# Reading a nanobody interface with NsrR, mutation by mutation

The target is NsrR, a helix-turn-helix transcriptional repressor from Rhodobacterales. The site spans helices and adjoining loops, and mixes nonpolar side chains with polar and charged ones.

Target sequence: MRLTSFTDYGMRILMRMAAEPERGHSTTELAEEFGLSRHHLAKIVQKLAQGGILQTRRGGGGGAMLARPADQVTLAQIVCLLEEGQPLVECFAKGGNLCRIDGHCRLKTRLRHAENAFLTALDKSTLADVALTPIG

Starting nanobody sequence: QLQLVESGGGLVQAGGSLRLSCTASGFKGSLGWFRQGPGKEREFVASITGGDGRTYYADSVKGRFTISRDNAKNTLYLQMNSLKSEDTAVYYCAASFTLKKMTESTVRYWGKGTRVTVSS

Numbering runs sequentially along each chain, without an antibody scheme. All structures and binding outcomes here are computed, and none has been measured.

At the start, binder F97 lies against the target's helices, while binder L99 bridges a helix and a loop. Binder D52, K100 and R108 form salt bridges with target R68, E84 and E115, respectively. Binder K28 rests on target T74, and binder Y109 hydrogen-bonds to target T120.

## Trial 1: L99->S

L99->S makes no appreciable difference to predicted complex formation. Leucine packs against target I53 and Q77, whereas serine hydrogen-bonds to the backbone of target G51. The polar contact may compensate for the lost packing. The starting design remains the running best.

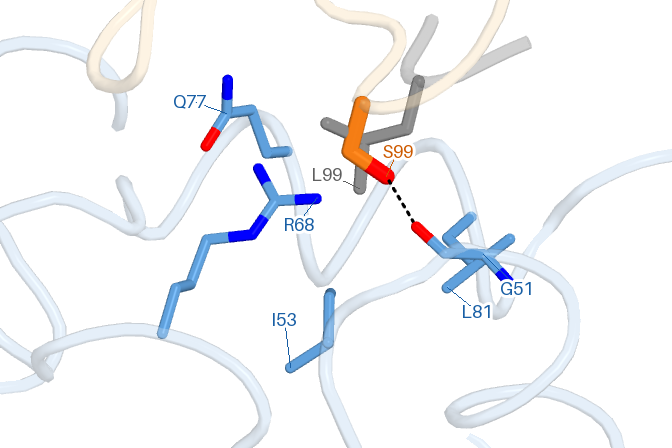
L99->S near target G51, I53 and Q77, with the old side chain gray, the new one orange and target residues blue. Dashes in these pictures mark polar contacts in a single prediction; only those that persist from model to model count as bonds in the text.

## Trial 2: R108->Y

With R108->Y, the binder is predicted to hold the target less tightly. Arginine pairs its charge with target E115 and engages target N116 through packing and hydrogen bonds. Tyrosine cannot form that salt bridge, a possible cause, but the variant has no reliable pose to inspect. R108 stays.

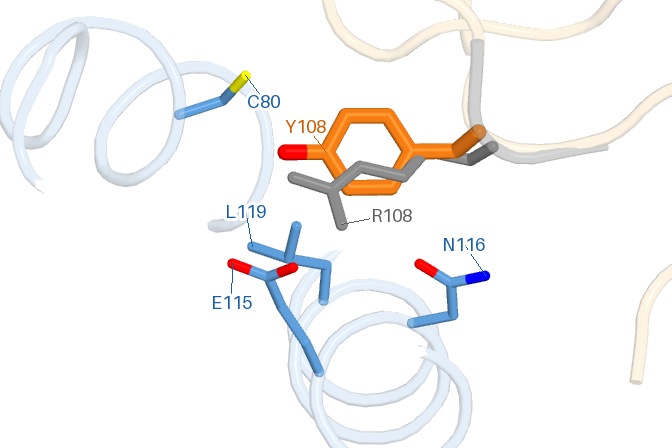
R108->Y beside target E115, N116 and L119.

## Trial 3: L99->H

L99->H is expected to weaken binding. Histidine's placement is uncertain, but its rigid ring may fit poorly where leucine meets target I53 and Q77. Polarity alone is an unlikely cause, since serine is tolerated. Leucine is kept.

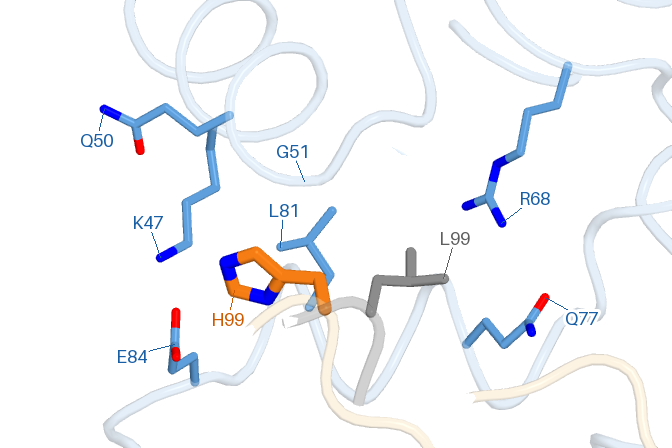
L99->H among target Q50, G51, R68 and Q77.

## Trial 4: G50->A

G50->A is a probable wash for modelled binding. Glycine grazes target R68, and the added methyl group brings only a faint touch on target Q77. Binder K28 also loses its packing against target T74. The running best is unchanged.

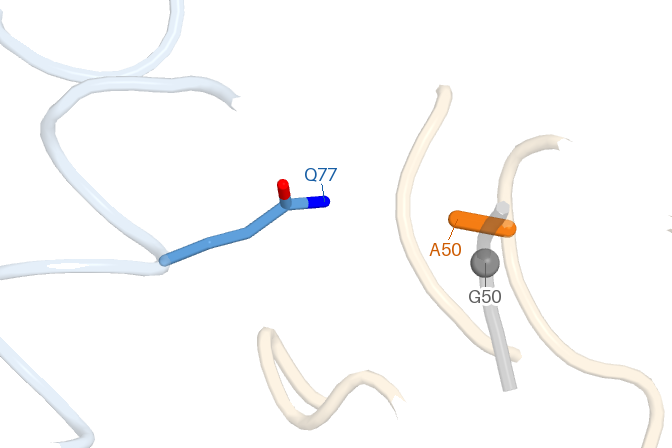
G50->A beside target Q77.

## Trial 5: D52->K + F97->K

The predicted consequence of D52->K + F97->K is a large loss of binding. The first mutation puts a positive charge where aspartate pairs with target R68. The second replaces a ring nestled against target A76, C80, L119 and D123 with a flexible, charged chain. Repulsion and lost nonpolar packing are both plausible, but the pose is uncertain and their effects cannot be separated. Neither mutation is kept.

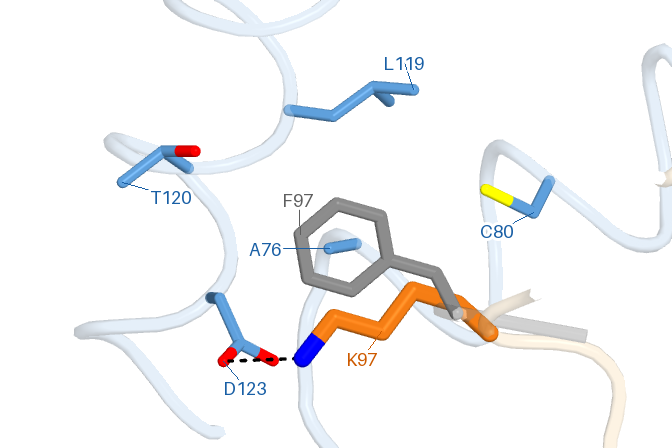
F97->K among target A76, C80, L119 and D123.

## Trial 6: R108->L

With R108->L, the modelled binder appears to bind less tightly. Leucine's side chain offers neither a charge for target E115 nor a hydrogen bond for target N116. That explanation rests on chemistry alone, because the variant cannot be placed reliably. Arginine is retained.

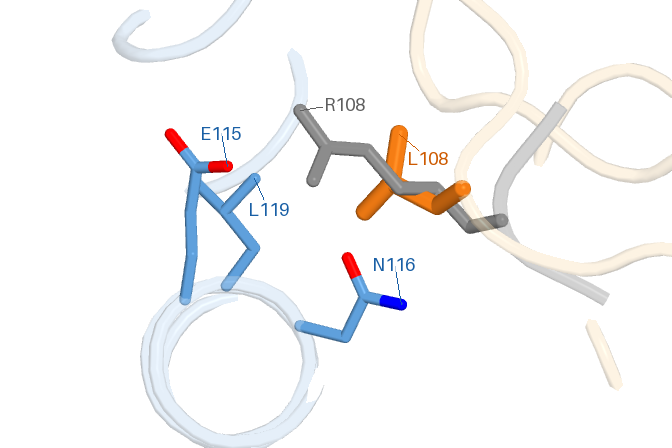
R108->L near target E115, N116 and L119.

## Trial 7: K100->V

K100->V is expected to improve binding. Lysine's salt bridge with target E84 disappears, and valine only brushes target Q50, G51 and G52. Binder K28 also stops packing against target T74. These contacts do not explain the gain, though a compact side chain might let the binder settle differently. This variant becomes the running best.

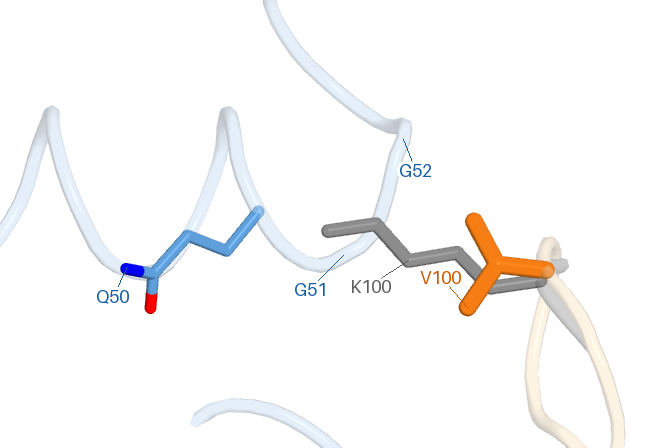
K100->V near target Q50, G51 and G52, with the old binder laid onto the new pose.

## Trial 8: L99->F

L99->F is a probable severe impairment to computed binding. In the running best, leucine fits against target I53, R68 and Q77, but phenylalanine yields no dependable pose. Together with histidine, it suggests that this spot accommodates rings poorly, even hydrophobic ones. L99 stays.

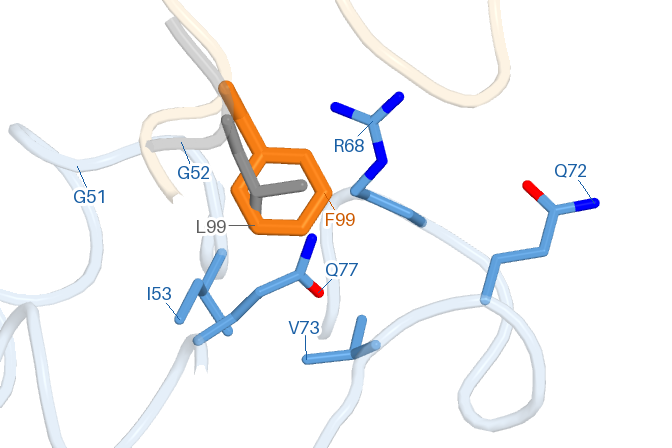
L99->F among target I53, R68, V73 and Q77.

## Trial 9: R108->S

For R108->S, the prediction is a loss in complex formation. Arginine makes a salt bridge to target E115, hydrogen-bonds to N116 and leans on L119. Serine manages only a backbone hydrogen bond to target N116, and is probably too short to replace the rest. The mutation is dropped.

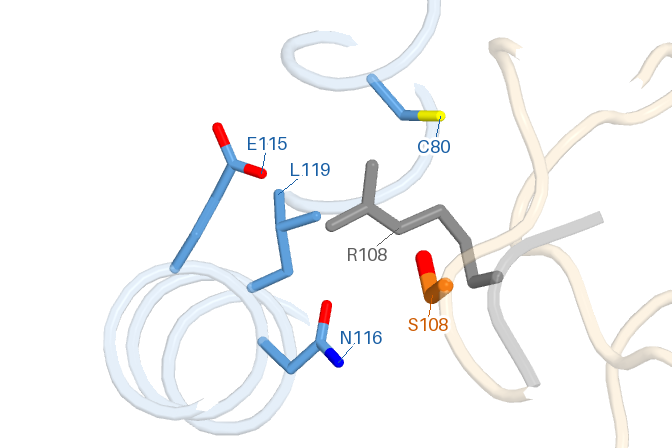
R108->S beside target E115, N116 and L119.

## Trial 10: F97->Y + T106->S

With F97->Y + T106->S, the binder is predicted to bind more tightly. Tyrosine covers the same target residues as phenylalanine: A76, Q77, C80, L119 and D123. Binder T106 skims target E84, while serine has no persistent target contact. The contacts reveal no clear cause, and this trial cannot assign credit to either mutation. Both enter the running best.

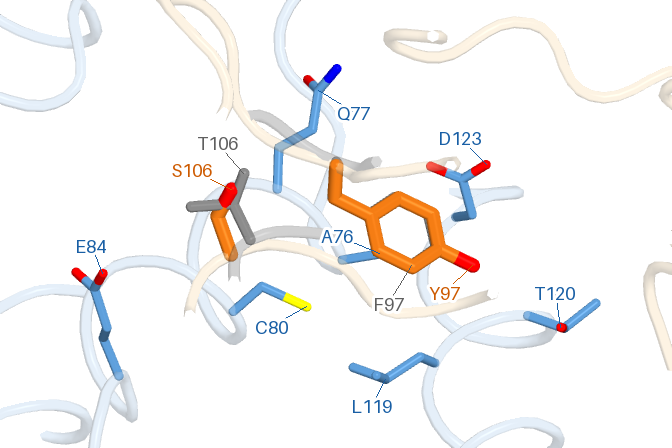
F97->Y + T106->S with target A76, Q77, C80, E84, L119 and D123.

## Trial 11: G29->H

G29->H is expected to strengthen binding. Glycine makes no lasting contact, whereas histidine packs against and hydrogen-bonds to target Q77 and D123. Its ring can both donate and accept hydrogen bonds, which plausibly suits this amide and carboxylate.

Elsewhere, binder Y97 gains a backbone hydrogen bond to target Q77, and binder L99 and S105 gain packing against target V73 and E84, respectively. Binder Q1 loses a hydrogen bond to the backbone of target H113. H29 joins the running best.

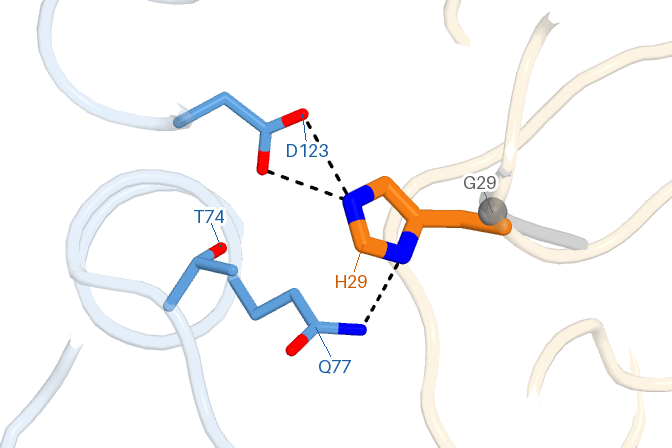
G29->H beside target T74, Q77 and D123.

## Trial 12: Y97->F

Y97->F is a probable wash in the prediction. Phenylalanine preserves the packing and the backbone hydrogen bond to target Q77, so the hydroxyl seems dispensable. This hints that T106->S contributes in trial 10, although H29 has since changed the setting. The running best keeps Y97.

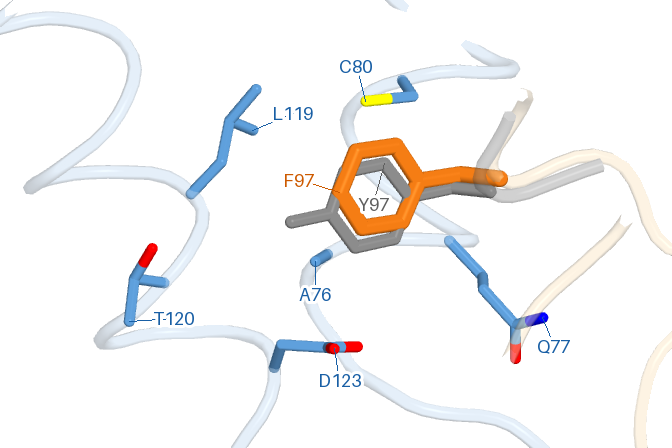
Y97->F among target A76, Q77, C80, L119 and D123.

## Trial 13: L99->V

L99->V has little consequence for computed complex formation. Valine keeps leucine's packing against target I53 and R68, gives up V73 and Q77, and picks up G52. Binder Y109 gains a hydrogen bond to target N116. As with serine, a smaller side chain seems able to find alternative contacts. L99 is retained.

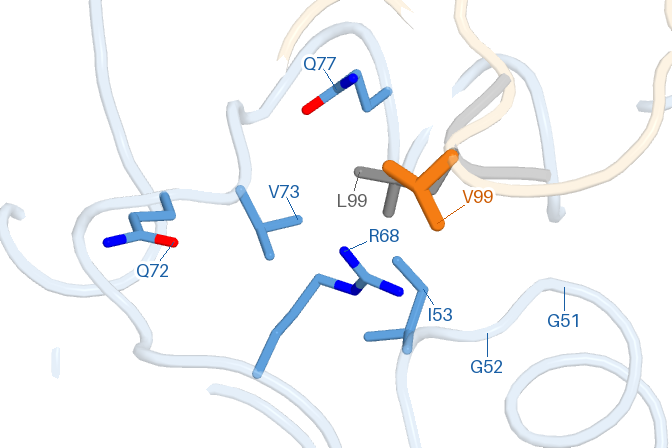
L99->V near target G52, I53, R68, V73 and Q77.

## Trial 14: K28->R + H29->G

With K28->R + H29->G, the modelled binder appears to grip less tightly. Lysine lightly touches target T74 and D123, and arginine hydrogen-bonds to the backbone of D123. Glycine, however, replaces histidine's bonds and packing with a glancing contact at target Q77.

Binder Y97 and S105 also lose hydrogen bonds to target Q77 and E84, and binder L99 loses its packing against target V73. Given trial 11, removing histidine is the likelier cause, though K28->R is not tested alone. Neither is carried forward.

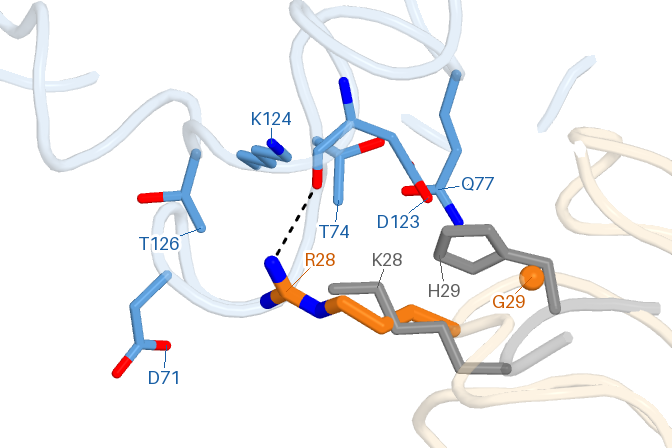
K28->R + H29->G near target T74, Q77 and D123.

## Trial 15: K28->N + R108->Y

K28->N + R108->Y is expected to leave binding about as it is. Asparagine gives up lysine's marginal contacts. Tyrosine lacks arginine's salt bridge but still packs against target E115 and L119 and hydrogen-bonds to N116. Binder Q1 gains packing against target H113, while binder Y109 loses it at target N116.

The contrast with trial 2 suggests that the mutations accumulated since then, or K28->N itself, make the salt bridge less necessary. The running best is unchanged.

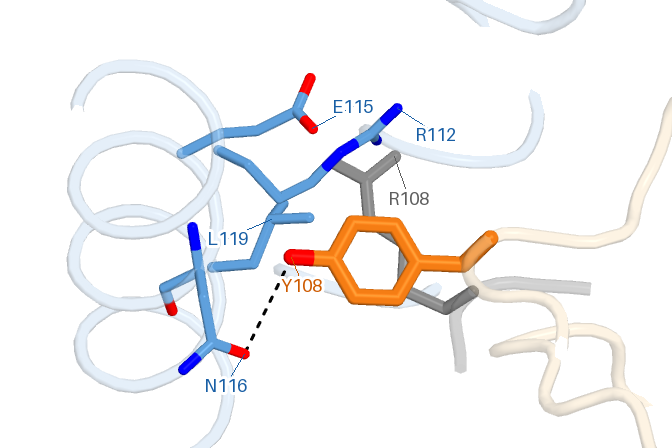
R108->Y with target R112, E115, N116 and L119.

## Trial 16: T103->H

T103->H is probably neutral for predicted binding. Threonine only grazes target E84, whereas histidine hydrogen-bonds to it. Binder R108 meanwhile loses its packing against target E115, which may offset the new bond. T103 stays.

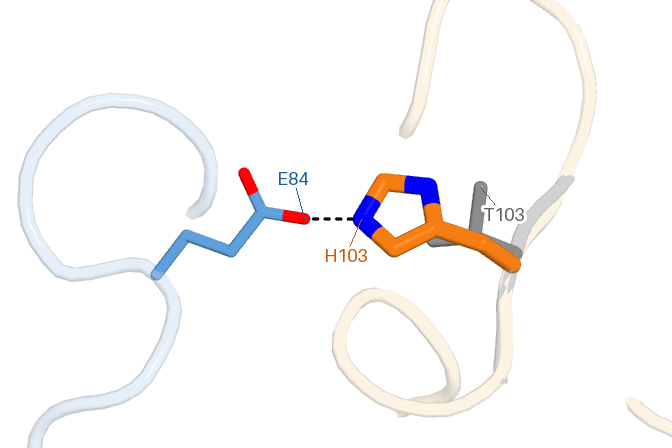
T103->H beside target E84.

## The resulting design: G29->H + F97->Y + K100->V + T106->S

The best design overall comes from trial 11. Its predicted binding is far better than that of the start, and its interface is modelled with confidence.

Final sequence: QLQLVESGGGLVQAGGSLRLSCTASGFKHSLGWFRQGPGKEREFVASITGGDGRTYYADSVKGRFTISRDNAKNTLYLQMNSLKSEDTAVYYCAASYTLVKMTESSVRYWGKGTRVTVSS

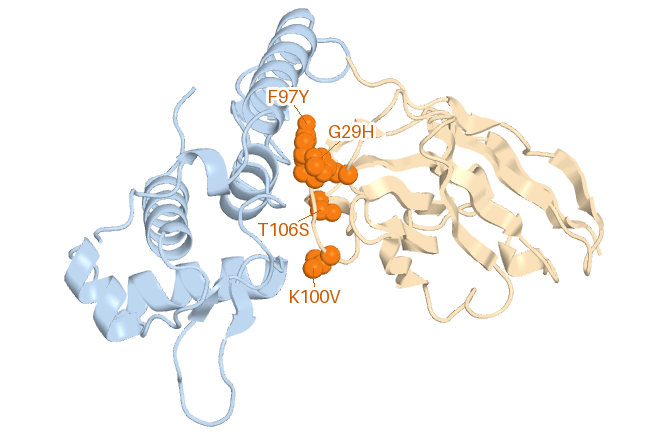
The whole final complex, with the target pale blue, the binder pale orange and side chains that differ from the start as orange spheres.

## What NsrR wants from a binder

The predictions favor an aromatic ring at binder position 97, either phenylalanine or tyrosine, over target A76, C80 and L119. Nearby, they favor histidine at binder position 29 to engage target Q77 and D123. At binder position 99, leucine, valine and serine fare similarly, while the rings of histidine and phenylalanine are best avoided.

Arginine is the most dependable choice at binder position 108, reaching target E115, N116 and L119. Leucine and serine weaken predicted binding there, and tyrosine is tolerated only in a later design alongside K28->N. Valine is preferred to lysine at binder position 100, where it packs against target G51 in the final model. Binder S105 and Y109 add contacts with target E84 and N116, and binder S106 is supported only as part of a pair.

The predictions strongly disfavor lysines placed together at binder positions 52 and 97. They also caution against judging a mutation by one bond, since a lost salt bridge can accompany a gain and a new hydrogen bond can bring none.